Substitutions in a minibinder against an SRPBCC family protein

The target was an SRPBCC family protein from Alphaproteobacteria, with the sequence: MPQIIVSVPIGEKSTDLWREIGSFGSVGRWHPMLTRVESEGDHEGCTRVAETHDGKRQTERLIEFAPNERFYRYRMEATAMPIRNYVGEFRIEDAPDHSSRVVWSAHFDLVSDEASGATDAVKSFLKAGLDHLASTHPPPPA

The starting minibinder had the sequence: MFEFLKEYVKQYVLNGKYANDKEAGKRFVEEYKSLSEKEKEEFKKYYNENYGGILKYFFGIKSFEDFIEKIEKKFE

This is the structural model for those sequences.
Amino acid sequence: MPQIIVSVPIGEKSTDLWREIGSFGSVGRWHPMLTRVESEGDHEGCTRVAETHDGKRQTERLIEFAPNERFYRYRMEATAMPIRNYVGEFRIEDAPDHSSRVVWSAHFDLVSDEASGATDAVKSFLKAGLDHLASTHPPPPA
Amino acid sequence: MFEFLKEYVKQYVLNGKYANDKEAGKRFVEEYKSLSEKEKEEFKKYYNENYGGILKYFFGIKSFEDFIEKIEKKFE
Repeated sequence: MPQIIVSVPIGEKSTDLWREIGSFGSVGRWHPMLTRVESEGDHEGCTRVAETHDGKRQTERLIEFAPNERFYRYRMEATAMPIRNYVGEFRIEDAPDHSSRVVWSAHFDLVSDEASGATDAVKSFLKAGLDHLASTHPPPPA
Repeated sequence: MFEFLKEYVKQYVLNGKYANDKEAGKRFVEEYKSLSEKEKEEFKKYYNENYGGILKYFFGIKSFEDFIEKIEKKFE
């Protein structure tokens, strides 16, 4: 069962950053691969539908929203990827000197051994998002 | 080698801007067609190693050949 964890440091307090990017639908404002995200809201069971510039869409469902701990968890619904049981987690951790560590993780099952390319695609998607966040925010103090 | 071709694929994935940029698209097609067969295979390997999965699973572009054909059809 693949498990992917990606993280970046950001020079902004975790509570301020959460206010900016902690909602389920906010991923469409900061992830560079997404052109549009429609979200039902920040309650368990709400969906987000994320769209790339080629119009490809993916629906994800919120399974836990924990604003006081600054994380949320979601599952992927019907997907064309050769994976199942996808659970993702987006988390903002405190770091020294009024900075944050953004952690985005996923675990899932591959439907076959030949589906290993899906693992690399998921990792690249998460990394592209976090790298962009890091590039658009102050770096942490030296 | 392949610096513009690599940048085009990267920006297609990360930005979407080049996906509809006529000058960039025409340049991509021209530079790709000018490659030798060996160079085309090297670029295909780069594409598959770095972007093949993303383009397949998040953009619905099934193969390197499908990507090339899509850009050629749009901007040639």

Every structure and binding outcome described here came from prediction rather than measurement.

Trial 1. On this prediction, G53W and F59D together would make binding far weaker, so the starting design remained the parent sequence. Both positions lay in the binder's helix 4, where G53 had only grazed target A121, while F59 had rested against target M33, T52, H53 and D54. The variant could not be placed reliably on the target, leaving no new contacts to interpret. Replacing an aromatic ring with a carboxylate near target D54 could both remove packing and add charge repulsion, but the bulky tryptophan may also have contributed.

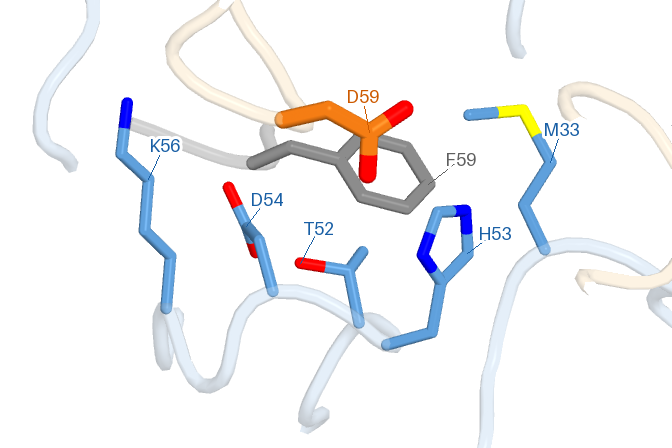
F59D is shown with target M33, T52, H53, D54 and K56, with the old side chain in gray, the new one in orange and the target's residues in blue. Dashes in these pictures mark polar contacts in a single prediction; the description keeps to bonds found in a majority of the models.

Trial 2. I54T appeared inconsequential for predicted binding and was not kept. In helix 4, the isoleucine had packed against target M33 and S124, whereas the smaller, more polar threonine only brushed those residues and target A121. That this looser fit cost so little suggested that close packing at position 54 was not a major support of the interface.

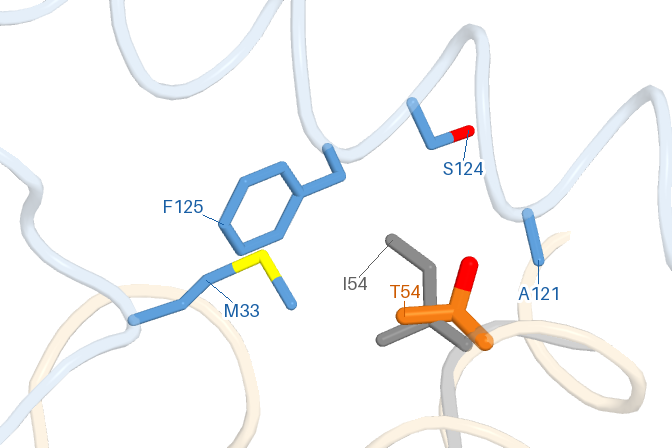
I54T is shown with target M33, A121, S124 and F125.

Trial 3. Checked in silico, L14K looked like a downgrade in binding and was set aside. The leucine, in helix 1, had made light contact with target P32, M33 and A128. No dependable model of the lysine variant's complex emerged. Since all three target residues are nonpolar, a reasonable inference was that this patch accommodated a hydrocarbon side chain more readily than a charged one, which is costly to pull away from water.

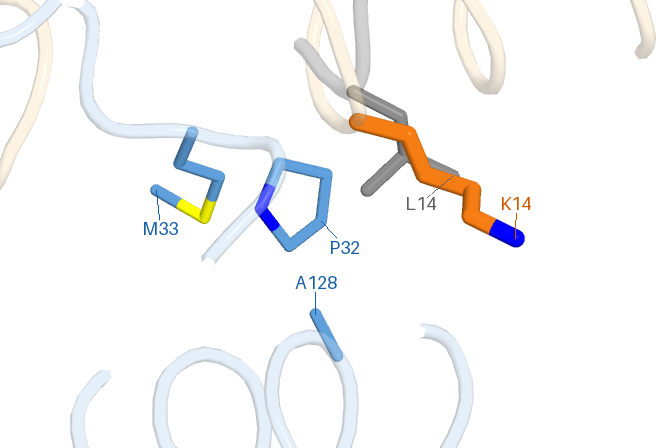
L14K is shown with target P32, M33 and A128.

Trial 4. G53N was predicted to make binding far stronger, and this variant became the parent sequence. Where glycine had scarcely reached target A121, asparagine extended from helix 4 to lie against target G117, D120 and A121, and formed a hydrogen bond with D120. A short amide suits such a surface: it can fit beside small residues on a helix while donating a hydrogen bond to an aspartate. Elsewhere, binder Y12 lost its hydrogen bond to target D54, and binder F58 lost both its packing against target M33 and its backbone hydrogen bond to target T52. The new interactions apparently outweighed these losses.

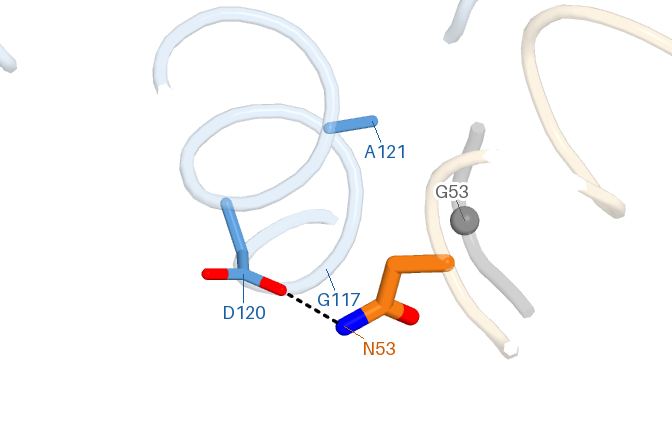
G53N is shown with target G117, D120 and A121.

Trial 5. F59W appeared detrimental to modelled binding and was not adopted. In the parent sequence, this helix 4 phenylalanine contacted target M33, H53 and D54, but tryptophan retained only H53. Binder Y12 also lost its packing and backbone hydrogen bond with target H53, although binder F58 regained target M33. The larger indole probably fitted the site less well and disturbed its neighbours, so being aromatic did not seem to be enough.

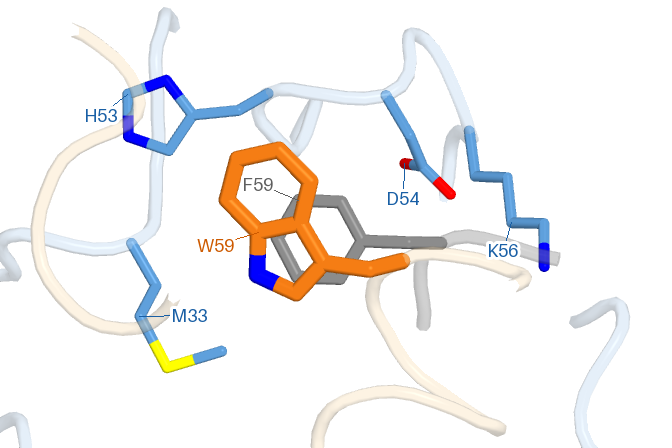
F59W is shown with target M33, H53, D54 and K56.

Trial 6. Tested computationally, I54L looked like a wash, and the parent sequence stayed as it was. Leucine preserved the contacts with target M33 and S124 and added target F125, while binder F58 picked up target M33. The extra contacts brought no clear benefit. Together with the threonine result, this suggested that position 54 tolerated modest changes in shape and polarity.

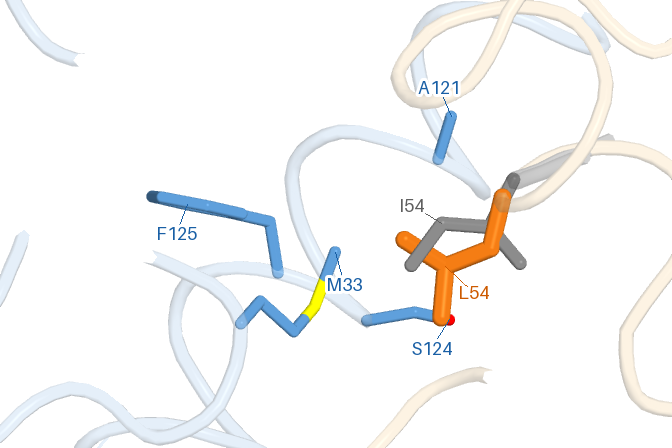
I54L is shown with target M33, A121, S124 and F125.

Trial 7. On this prediction, V13W with F58K would weaken binding, and neither was carried forward. In helix 1, tryptophan kept the valine's contact with target M33 and also reached target A128. In helix 4, F58 had lain against target M81, A121, V122 and F125, of which lysine held only M81 and F125. Binder N15 gained target P32, and packing against target A121 passed from binder N53 to binder I54. Putting a charge in place of a ring on so hydrophobic a surface was a plausible cause of the decline, but neither substitution was tried alone.

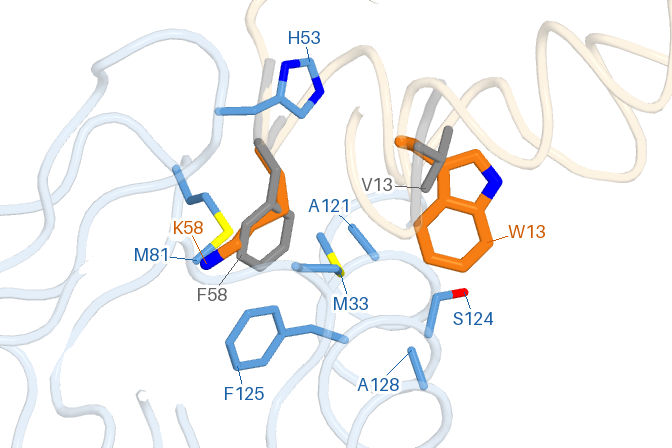
F58K and V13W are shown with target M33, H53, M81, A121, S124, F125 and A128.

Trial 8. Y57F appeared harmful to predicted binding and was dropped. Both rings, projecting from helix 4, packed against target M81, P82, G117, A118 and A121, and binder F58 even gained target M33. The contacts therefore did not explain the result. The missing hydroxyl may have mattered through solvation or weak polar interactions, although no hydrogen bond from it to the target was identified.

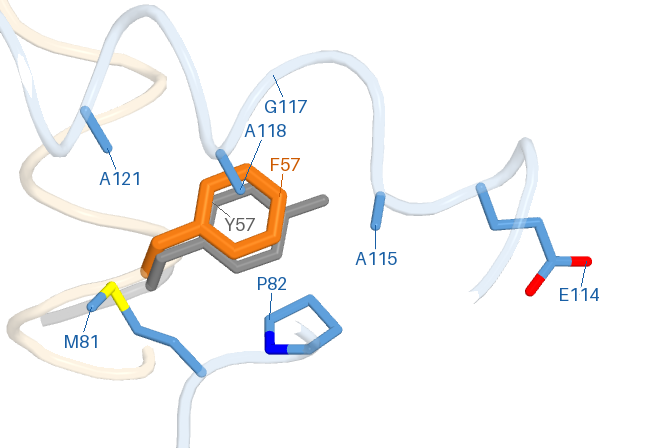
Y57F is shown with target M81, P82, E114, G117, A118 and A121.

Trial 9. In silico, Y57I looked like a large downgrade, so the tyrosine stayed. Isoleucine still met target M81, P82, A118 and A121 but no longer packed against target G117. A shorter, branched side chain presumably could not cover this surface as a flat ring did. The computed order of tyrosine, then phenylalanine, then isoleucine suggested that the ring and its hydroxyl each contributed.

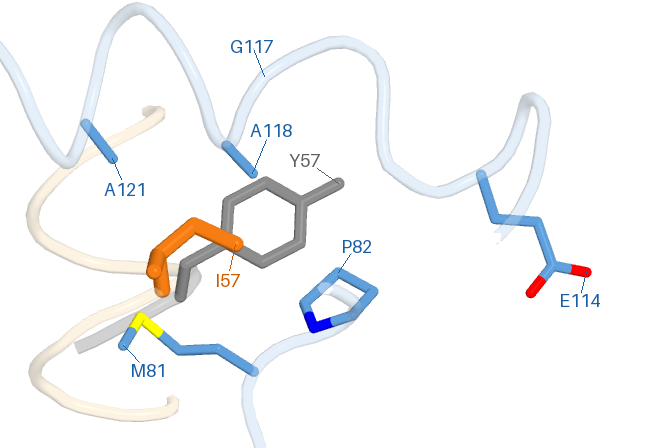
Y57I is shown with target M81, P82, E114, G117, A118 and A121.

Trial 10. N53G combined with Y57F was predicted to make binding far weaker, and the pair was rejected. Returning to glycine removed the hydrogen bond to target D120 and the packing around it, leaving a faint touch on target A121. Phenylalanine again had the same target partners as tyrosine. Because Y57F alone had caused a smaller decline from the same parent sequence, the additional damage most likely came from losing the asparagine.

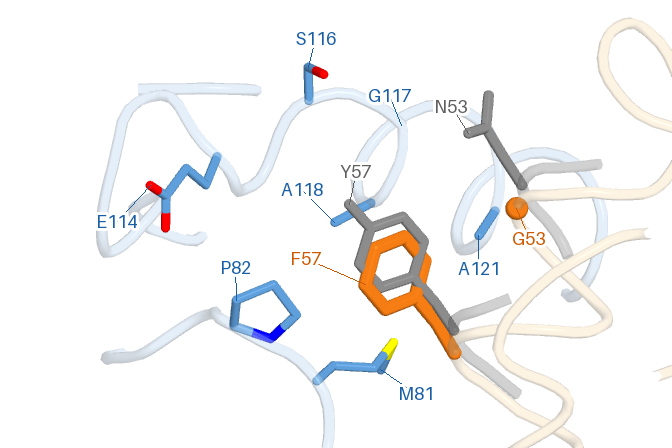
Y57F and N53G are shown with target M81, P82, E114, S116, G117, A118 and A121.

Trial 11. N20Q together with I54L appeared beneficial to predicted binding, and both joined G53N in the new parent sequence. In helix 2, N20 had made no consistent contact, while the longer glutamine just reached target H53. Leucine at position 54 packed against target M33 and S124, as isoleucine had. The interactions lost in trial 4 also returned: the hydrogen bond from binder Y12 to target D54, and binder F58's packing against target M33 and backbone hydrogen bond to target T52. Since I54L alone had been neutral, the gain seemed to need N20Q, though whether it acted by itself or with the leucine was unresolved. The pair may have helped the existing interface settle into place.

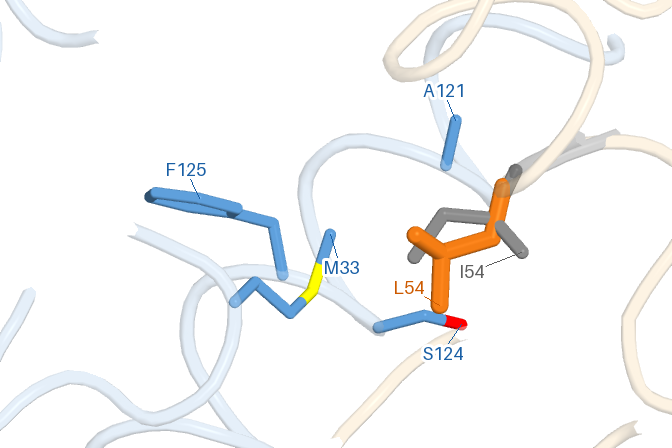
I54L is shown with target M33, A121, S124 and F125.

Trial 12. Checked by computation, Y51F looked like an even trade and was not retained. Although position 51 shared helix 4 with several interface residues, neither ring made lasting contact with the target. Removing a hydroxyl probably mattered little here for that reason, in contrast to the same chemical change at position 57.

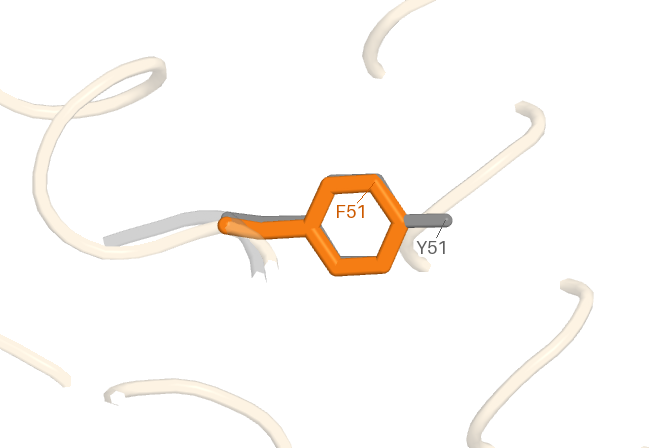
Y51F is shown with no target residue close enough to be drawn.

Trial 13. On this prediction, K22P with A24L would leave binding about the same, and the parent sequence was unchanged. Neither helix 3 position engaged the target steadily before or after substitution. Binder F58 lost its backbone hydrogen bond to target T52 without evident cost, which suggested, as trial 4 had, that this bond was dispensable. Proline often disrupts helices, but any such effect here did not show in the outcome.

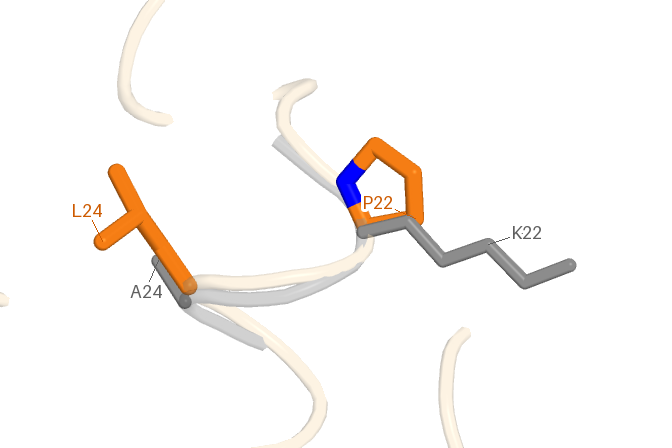
K22P and A24L are shown with no target residue near enough to be drawn.

Trial 14. L14H appeared detrimental to computed binding and was discarded. In the parent sequence, this helix 1 leucine now packed against target P32; histidine kept that contact and added target A128. Reaching more of the target thus did not ensure a better result. As with lysine in trial 3, the likely difficulty was a polar side chain facing a nonpolar patch, with little to replace its hydrogen bonds to water.

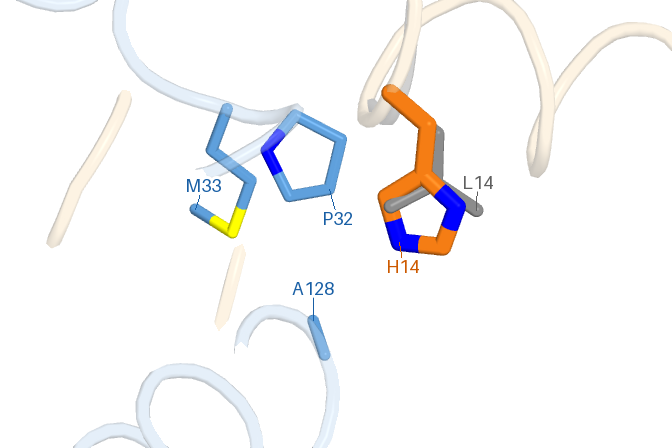
L14H is shown with target P32, M33 and A128.

Trial 15. Modelled in silico, K70F looked like a step down in binding and was not kept. The helix 5 lysine had lightly touched target D54, whereas phenylalanine found no stable partner on the target. Binder V13 lost its packing against target M33, while binder L14 gained a backbone-to-backbone hydrogen bond with that residue. The lysine may have offered a useful electrostatic attraction to the aspartate, or the substitution may have shifted helix 1; the contacts did not settle which.

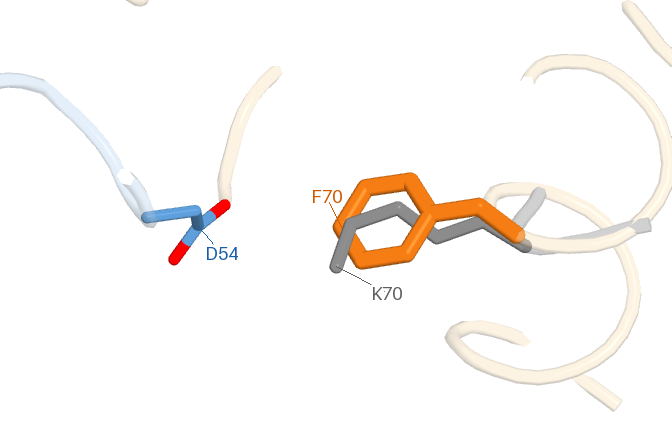
K70F is shown with target D54.

Trial 16. K17E was predicted to make little difference to binding, so the lysine remained. Neither side chain at this helix 2 position held a persistent contact with the target. Even a charge reversal was tolerated, presumably because it lay outside the interface.

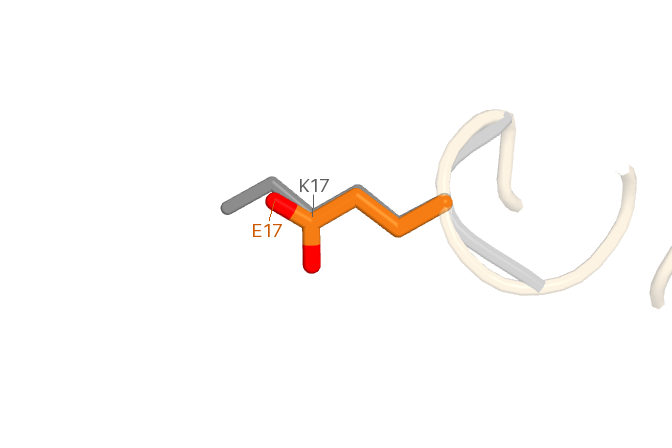
K17E is shown with no target residue close enough to be drawn.

Trial 17. N53A appeared severely detrimental to predicted binding and was rejected. Alanine still sat against target G117 and A121, but both the packing and the hydrogen bond with target D120 disappeared. Alanine favors helices more than either glycine or asparagine does, so the advantage of asparagine was unlikely to be simple stiffening of helix 4. The comparison pointed instead to its specific interaction with target D120.

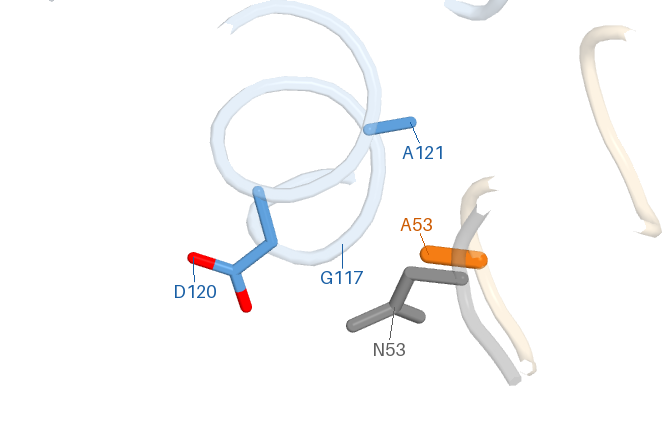
N53A is shown with target G117, D120 and A121.

Trial 18. Checked in silico, Y46W looked like a wash and was left out. Neither tyrosine nor tryptophan at this helix 4 position made sustained contact with the target. The larger ring was probably tolerated because, unlike the tryptophan at position 59, it did not have to fit between the two proteins.

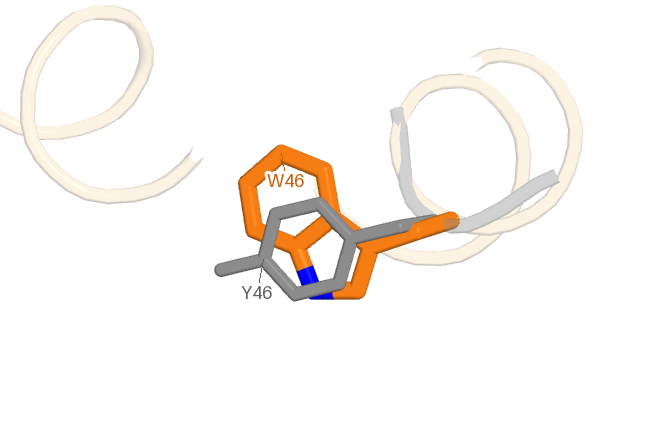
Y46W is shown with no target residue near enough to be drawn.

Trial 19. On this prediction, A24L alone would leave binding essentially unchanged, and it was not adopted. Leucine, like alanine, formed no regular contact with the target from this site in helix 3. The result agreed with trial 13 and suggested that extra hydrophobic bulk offered little where it had no target surface to cover.

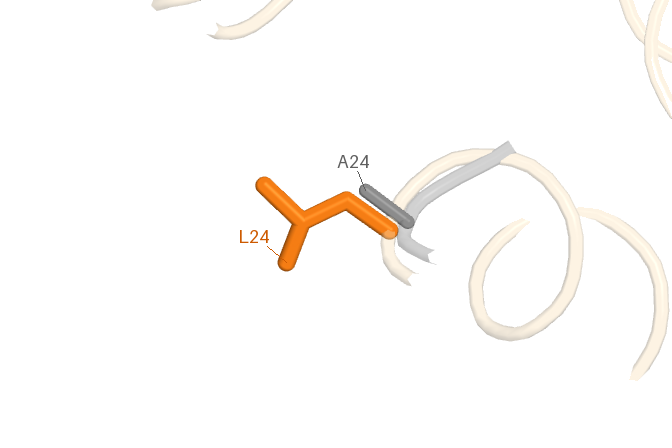
A24L is shown with no target residue close enough to be drawn.

The best design overall carried N20Q, G53N and I54L. It was predicted to bind far better than the starting design, and its interface was modelled with confidence.

Its sequence was: MFEFLKEYVKQYVLNGKYAQDKEAGKRFVEEYKSLSEKEKEEFKKYYNENYGNLLKYFFGIKSFEDFIEKIEKKFE

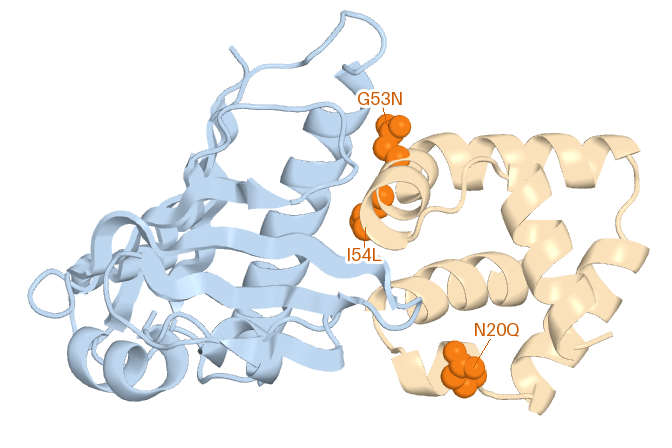
The whole final complex is shown with the target in pale blue, the binder in pale orange and the side chains that differ from the start as orange spheres.

For this target, the predictions favored a largely hydrophobic face on the binder's helix 4, with one well-placed polar residue. That residue was asparagine at position 53, hydrogen bonding to target D120; glycine and alanine fared far worse. Position 57 did best with tyrosine across target M81, P82, G117, A118 and A121. Phenylalanine at position 58 covered target M33, M81, A121, V122 and F125, and phenylalanine at position 59 suited target M33, T52, H53 and D54 better than tryptophan did. Position 54, beside target M33 and S124, was more forgiving, accepting isoleucine, leucine or threonine.

Helix 1 completed the modelled interface, with binder Y12 hydrogen bonding to target H53 and D54, binder V13 against target M33, and a nonpolar leucine at position 14 against target P32. Y12 was never varied, and V13 only in a pair, so their preferences remained open. At the margins, the predictions favored keeping lysine at position 70 near target D54, and glutamine at position 20 when paired with leucine at 54. They disfavored lysine or histidine at position 14, loss of the hydroxyl or ring at 57 and, on the evidence of paired substitutions only, charged residues in place of the phenylalanines at 58 and 59.